# Fitting a nanobody to an acidic, partly oily surface

How do you grip a surface where carboxylates sit beside hydrophobic side chains? The oily groups favor burial, while the acids resist losing their water unless they get a polar partner in return. That is the problem this site on a START-like domain-containing protein poses for a nanobody. All structures and binding effects here are predicted from modelled interfaces, not measured.

The target: MSDKKKFNLEYEIKSSPRILYSFISEANGLNQWFADKVVYRDQTFTFTWDDEEQKAKLLAAKENKFVRFRWLDDEPQYYFEMEIVQDELTNDVALNITDFATEDTIAERKLIWDNQIDYLFGVIGA

The starting nanobody: EVQLVESGGGLVQPGGSLRLSCAASGFTFSDDPNSWVRQAPGKGLEWIGRIWGEDYTQYNPSLKSLVTISRDNSKNTLYLQMNSLRAEDTATYYCARVEYSGPRYEIIWGQGTTVTVSS

Computed backbone of the complex, before any changes:
């Protein structure tokens, strides 16, 4: 029984929503932090780490707001989403992650996201 | 190679406090996210929280009032301060690091340190 549960992560990002959106929505942007190589074609992102590929379909996007993906080898009810939120009072920007994992693997999934976001911190702060 | 060694566990009474340590070698905490995770007997892994850089911390909402994560860069050591401990906090506590990105992620775990909260 592989019943995945939804979970969320939030990361404070020192960037404008527009700049952040380019890093989460475009192949050239994702190529700088999310994967070693990124190709986008026909609503499908192909991500490569070392010699291994994993493909995700772009399900939805709204400029400067969010992108939603589904791994092609995942069941259709599951997705991952990156949402840009800006605090109206402080203008602080956050990246909200929505993802799915089995209850016993959620902790590991959060660690993996932390690692990926660490690369993003590095490229945005440069 | 990356190694993580936890210490500081033991028997503690309910309401008590304990500070766990995680000594790291093979990398510098200051640039990487560092996390604490625990596993109670017969349960799955539970994420406690993480620290980035100087003071950027985030905690599991259910544990936020009980825990504080900090680090000492001069000792390359991560800490977990736990207060107001309850019997349900009995678990093996691990620090963890992701060694590699992508579909071949490897999570480096320490050996764990056991905390038992009992009268």
């Amino acid at each position: 029984m592989s019943d995945k549960k939804k979970f969320n992560l939030e990361y404070e990002i020192k960037s404008s929503p527009r700049i952040l959106y380019s890093f989460i929505s475009e192949a050239n942007g994702l190529n700088q932090w999310f994967a070693d190589k990124v190709v986008y074609r026909d609503q499908t992102f192909t991500f490569t780490w070392d010699d291994e590929e994993q493909k995700a379909k772009l399900l939805a996007a709204k400029e400067n707001k969010f992108v939603r993906f589904r791994w092609l080898d995942d069941e259709p009810q599951y997705y991952f989403e990156m949402e840009i939120v800006q605090d109206e009072l402080t203008n602080d920007v956050a990246l909200n992650i929505t993802d799915f994992a089995t209850e016993d693997t959620i902790a590991e999934r959060k660690l993996i996201w932390d690692n990926q976001i660490d690369y993003l911190f590095g490229v945005i702060g440069a | 190679e990356v190694q993580l060694v936890e210490s500081g566990g033991g028997l503690v009474q309910p309401g008590g406090s304990l500070r766990l340590s995680c000594a790291a070698s093979g990398f510098t905490f200051s640039d990487d996210p560092n996390s604490w995770v625990r596993q109670a007997p017969g349960k799955g892994l539970e994420w406690i929280g993480r620290i980035w850089g100087e003071d950027y911390t985030q905690y599991n909402p259910s544990l936020k009032s009980l825990v504080t994560i900090s680090r000492d860069n001069s000792k390359n050591t991560l800490y977990l301060q736990m207060n107001s401990l309850r019997a349900e906090d009995t678990a093996t506590y691990y620090c963890a690091r992701v060694e590699y990105s992508g579909p071949r992620y490897e999570i480096i775990w320490g050996q764990g340190t056991t905390v038992t909260v009992s009268s």

Numbering is sequential along each chain, not by an antibody scheme. Each step makes replacements in the parent sequence, the best nanobody so far.

## CDR3 and CDR2

The binder's Y100 hydrogen-bonds to target D50, and its I107 rests against target E108 and L111. Y100M+I107R: keep or toss? Toss; predicted binding worsens greatly. No reliable pose emerges. Losing the tyrosine hydroxyl or putting a charge beside a leucine could be responsible, but the two effects cannot be separated.

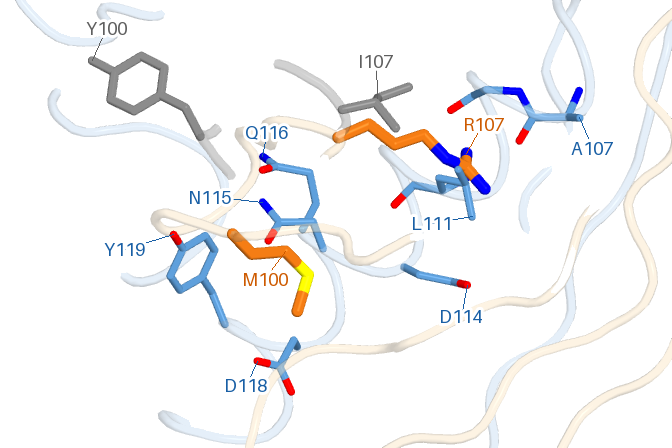
Y100M+I107R overlaid on the parent pose near target E108, L111 and N115, with old side chains gray, new ones orange and target residues blue. In every panel, a dashed line is a polar contact in that particular model; a bond that most other predictions lack is treated as absent in the text.

In CDR2, Y56 lies against target E12 and F121 and hydrogen-bonds to the E12 backbone. Should Y56R go forward? No; it seems to undermine modelled binding badly. The complex has no dependable geometry, suggesting that a positive charge cannot substitute for this ring, even near acids.

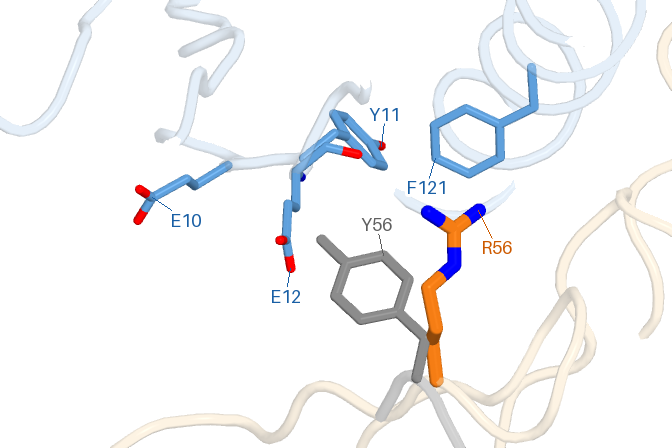
Y56R overlaid on the parent pose beside target E12 and F121.

The binder's W52 touches target Y11, D114, D118 and F121 and hydrogen-bonds to D118, while its R104 forms a salt bridge with target E52. Is W52V+R104N expected to increase affinity? No; a large decrease is expected. The nanobody cannot be placed with confidence. Removing a broad ring and a charge pair together probably costs too much, though neither is tested alone.

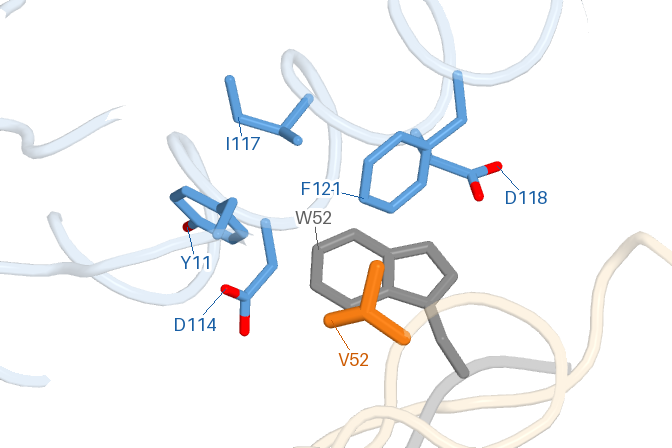
W52V among target Y11, D114, D118 and F121.

How does Y56H, which puts a smaller ring against target E12 and F121, change binding? It is predicted to erode it severely. Again the pose is uncertain. Since arginine also fails here, tyrosine's particular combination of ring surface and hydroxyl reach may matter.

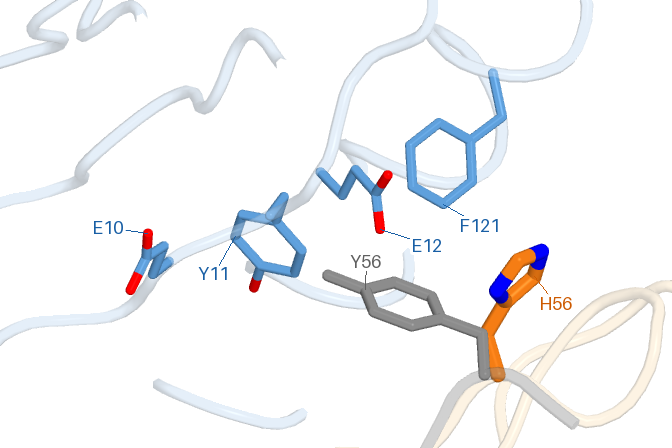
Y56H overlaid on the parent pose near target Y11, E12 and F121.

## The tip of CDR3

The binder's G102 only grazes target W49 and Q116. G102Y: keep or toss? Keep; predicted binding improves, and the replacement enters the parent sequence. The tyrosine leans on target W49, makes a backbone hydrogen bond with it, and hydrogen-bonds to target Q54. Nearby, binder Y100 gains a backbone hydrogen bond to target N115, and binder D32 no longer sits near the like charge of target D118. A better-anchored loop plausibly explains the gain.

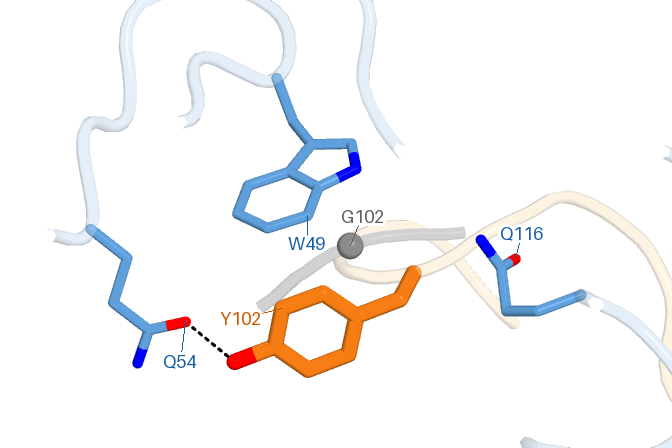
G102Y beside target W49, Q54 and Q116.

## CDR1 and the target helix

The binder's P33 sits against target D114 and D118. Should P33S be carried forward? No; it seems to weaken computed binding sharply. No convincing pose is found. Proline may supply both a compact contact surface and a backbone restraint that serine lacks.

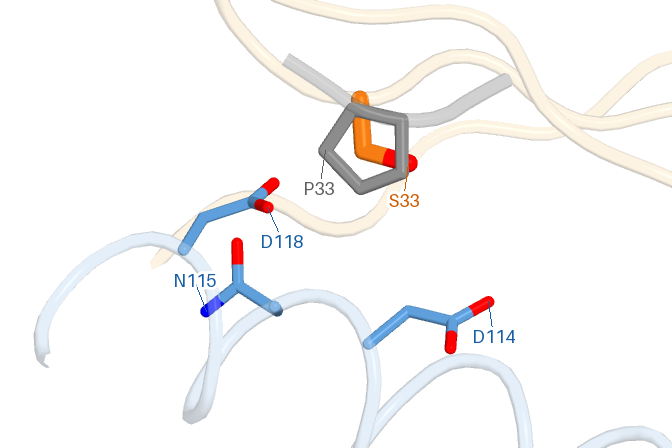
P33S facing target D114, N115 and D118.

Nearby, binder S35 makes only glancing contact with target L111 and D114. Is S35K expected to raise affinity? No; a steep drop is expected. Lysine could in principle pair with the aspartate, but no trustworthy complex results. There may be too little room for it.

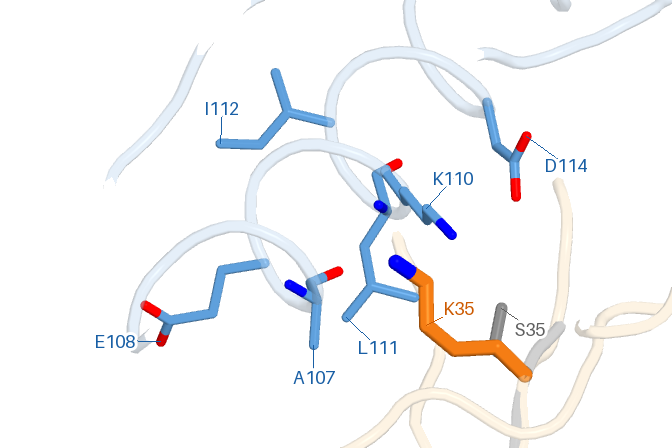
S35K overlaid on the parent pose near target E108, L111 and D114.

What does the more compact S35V do at that same light contact with target L111 and D114? It strongly erodes predicted binding. The binding mode is again unresolved. Even valine's branch may crowd this spot, or the serine hydroxyl may have a structural role.

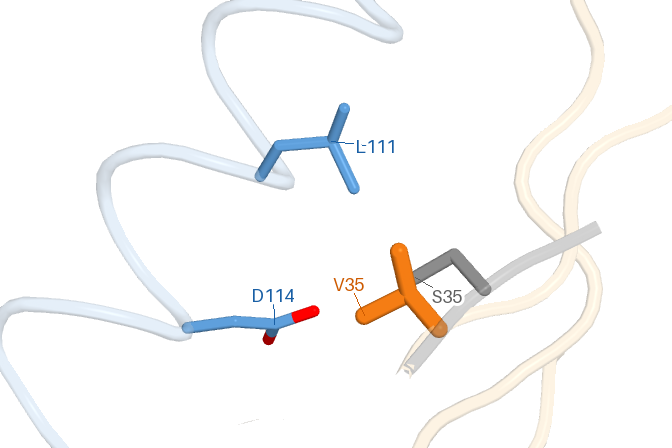
S35V next to target L111 and D114.

## The loops around target D114

The binder's W52 spans target Y11, D114, D118 and F121, with a hydrogen bond to D118, and its Y100 has a backbone hydrogen bond to target N115. W52F+Y100G: keep or toss? Keep; modelled binding improves, and both join the parent sequence. Phenylalanine touches the same residues without the hydrogen bond, and glycine preserves the backbone bond. A smaller ring might fit more comfortably, or CDR3 might settle more freely, but neither replacement can take the credit alone.

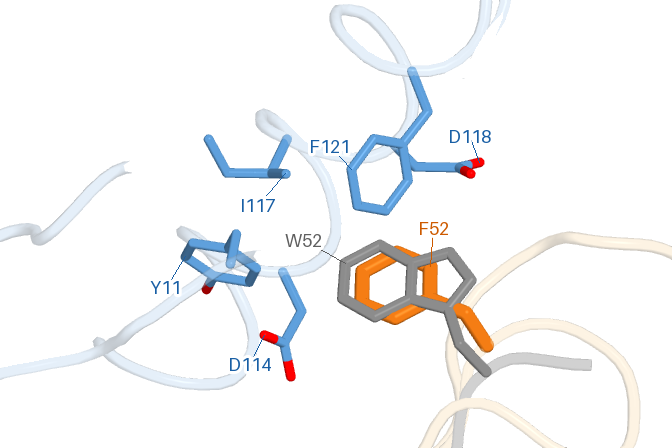
W52F among target Y11, D114, D118 and F121.

Binder S35 still just brushes target L111 and D114. Does S35G belong in the next design? No; it appears to undermine predicted binding severely. Glycine keeps only a faint contact with L111. Despite some new contacts elsewhere, binder P33 loses target D114, and binder Y102 loses its packing on target W49 and its bond to Q54. With larger and smaller residues both failing, serine may help hold the surrounding loops in position.

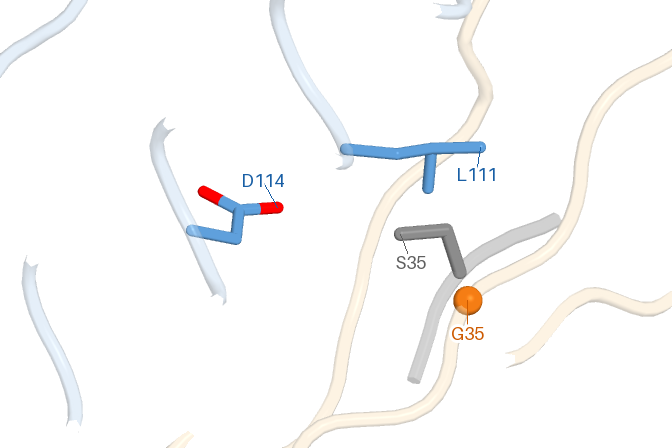
S35G beside target L111 and D114.

The binder's F52 now covers target Y11, D114, D118 and F121. Is F52L expected to increase affinity? No; a large decrease is expected. Leucine still reaches the two aromatic residues but loses both aspartates. Hydrophobicity alone seems insufficient without the breadth of a flat ring.

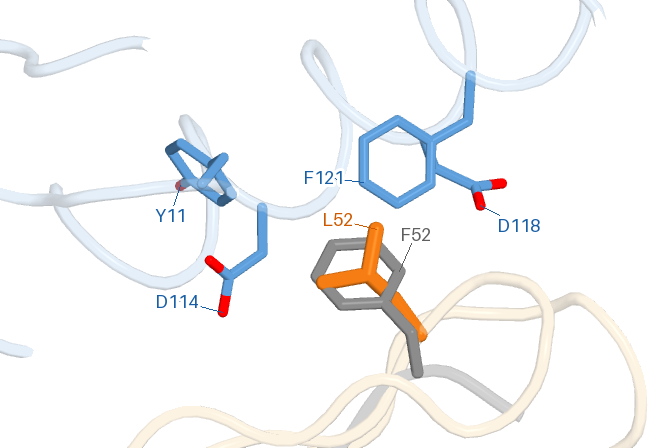
F52L facing target Y11, D114, D118 and F121.

How does F52S, a small polar residue in place of the ring on that same patch, change binding? It erodes it heavily in the prediction. Serine makes no lasting contact with the target. Although a hydroxyl can bond to an aspartate, this side chain is probably too short.

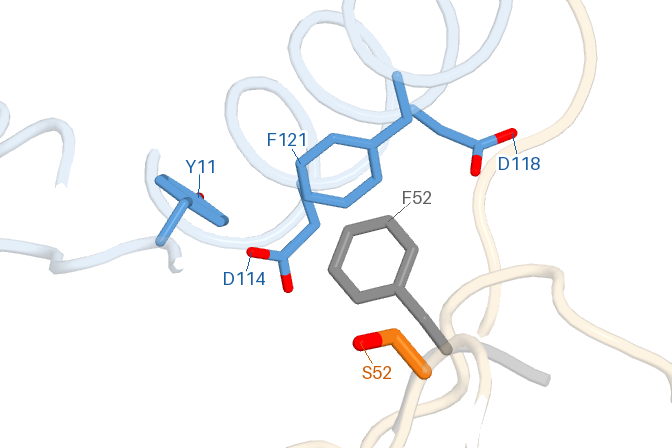
F52S with target Y11, D114, D118 and F121.

Back in CDR1, P33 still rests on target D114 and D118. P33N: keep or toss? Toss; computed binding is much worse. Asparagine only skims the helix, and binder F52 loses target Y11 and D114, although binder R50 gains a salt bridge to target D118. Taken with P33S, this suggests that proline sets a local shape on which its neighbors depend.

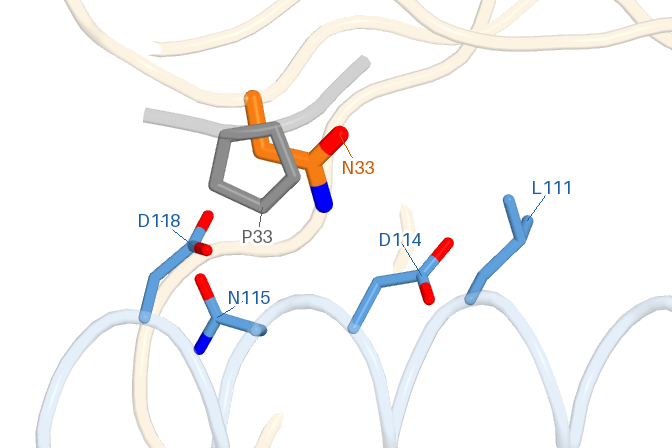
P33N near target L111, D114, N115 and D118.

## CDR3 from tip to base

The binder's Y102 lies on target W49 and hydrogen-bonds to target Q54. Should Y102G, which restores the original residue, go forward? Yes; it seems to boost predicted binding, and the parent sequence takes it up. Glycine itself hardly meets the target, but other contacts shift. Binder V98 reaches target I112, binder G100 adds a backbone hydrogen bond to target Y119, and binder R104 moves its salt bridge from target D50 to D51. The tyrosine helped before W52F+Y100G, so its value appears to depend on context, perhaps because the loop can now seat itself better without it.

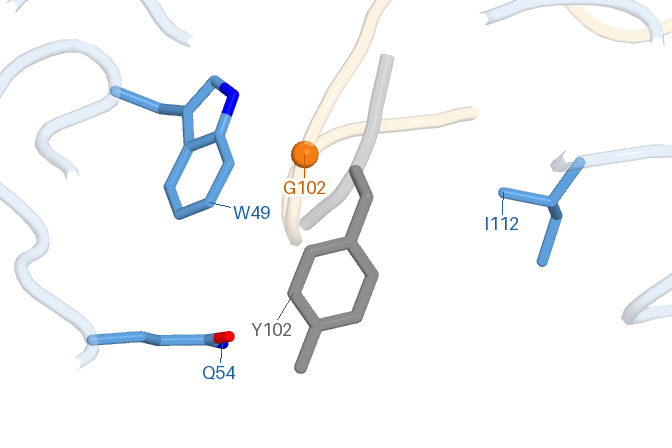
Y102G beside target W49, Q54 and I112.

At the loop's base, V98 nestles against target L111, I112 and N115. Is V98I expected to strengthen binding? No; a major loss is expected. Isoleucine keeps those neighbors, but the binder's newly gained bonds to target Y119 and D51 disappear, and its D32 again approaches target D118. One extra carbon may be enough to nudge CDR3 out of place.

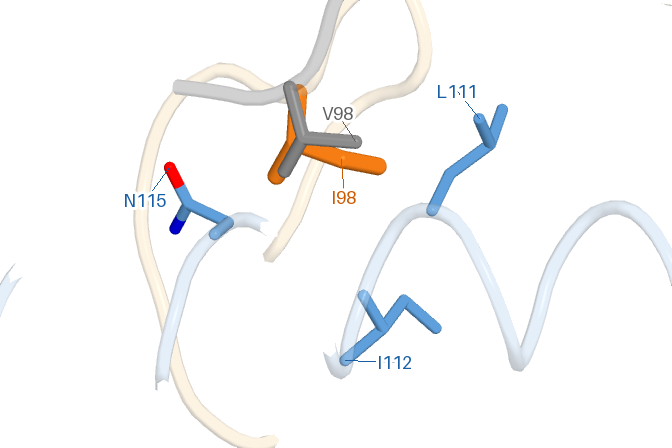
V98I against target L111, I112 and N115.

## The base of CDR2

The binder's R50 touches target D114 and forms a salt bridge with it. How does R50V change binding? It leaves predicted binding about as is, and the parent sequence retains arginine. Valine still touches D114, and binder W47 gains target L9 and L111, while several contacts vanish, including the bond from binder G100 to target Y119. The new packing may offset the losses, or the salt bridge may barely repay the cost of shedding water.

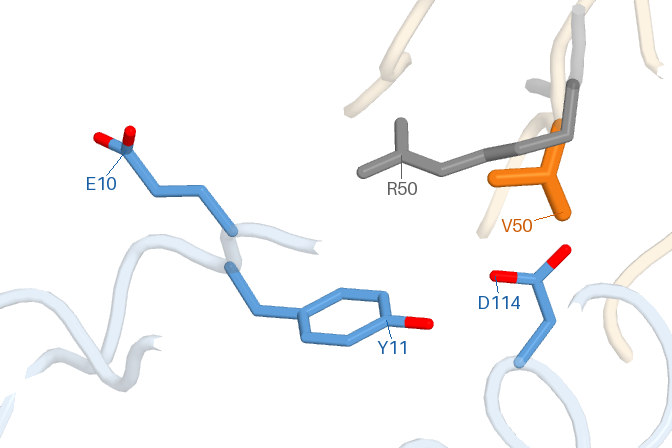
R50V near target E10, Y11 and D114.

## The whole interface

The best design differs from the start only by W52F+Y100G and is predicted to bind far better, with a confidently modelled interface.

Its sequence: EVQLVESGGGLVQPGGSLRLSCAASGFTFSDDPNSWVRQAPGKGLEWIGRIFGEDYTQYNPSLKSLVTISRDNSKNTLYLQMNSLRAEDTATYYCARVEGSGPRYEIIWGQGTTVTVSS

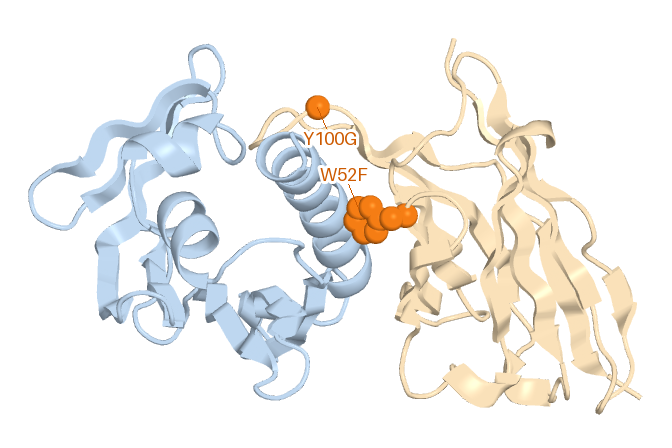
The final complex, with the target pale blue, the binder pale orange and the W52F+Y100G positions as orange spheres.

The predictions favor a close fit along the target helix. On the binder, that means an aromatic ring at 52 spanning target Y11, D114, D118 and F121, proline at 33 against the two aspartates, and valine at 98 against target L111, I112 and N115. They also favor tyrosine at 56, bonded to the target E12 backbone, and serine at 35, despite its scant contact. Framework residues L45, W47 and W109 cover the helix from target A107 to L111, though none was varied.

In CDR3, with F52 present, the predictions favor glycines at 100 and 102, with backbone hydrogen bonds from 100 to target N115 and Y119. They argue against nonaromatic residues at 52, extra bulk at 35 or 98, and adding positive charge simply because acids lie nearby. Even the existing arginine at 50 can give way to valine with little predicted change, so shape seems to matter more here than charge pairing.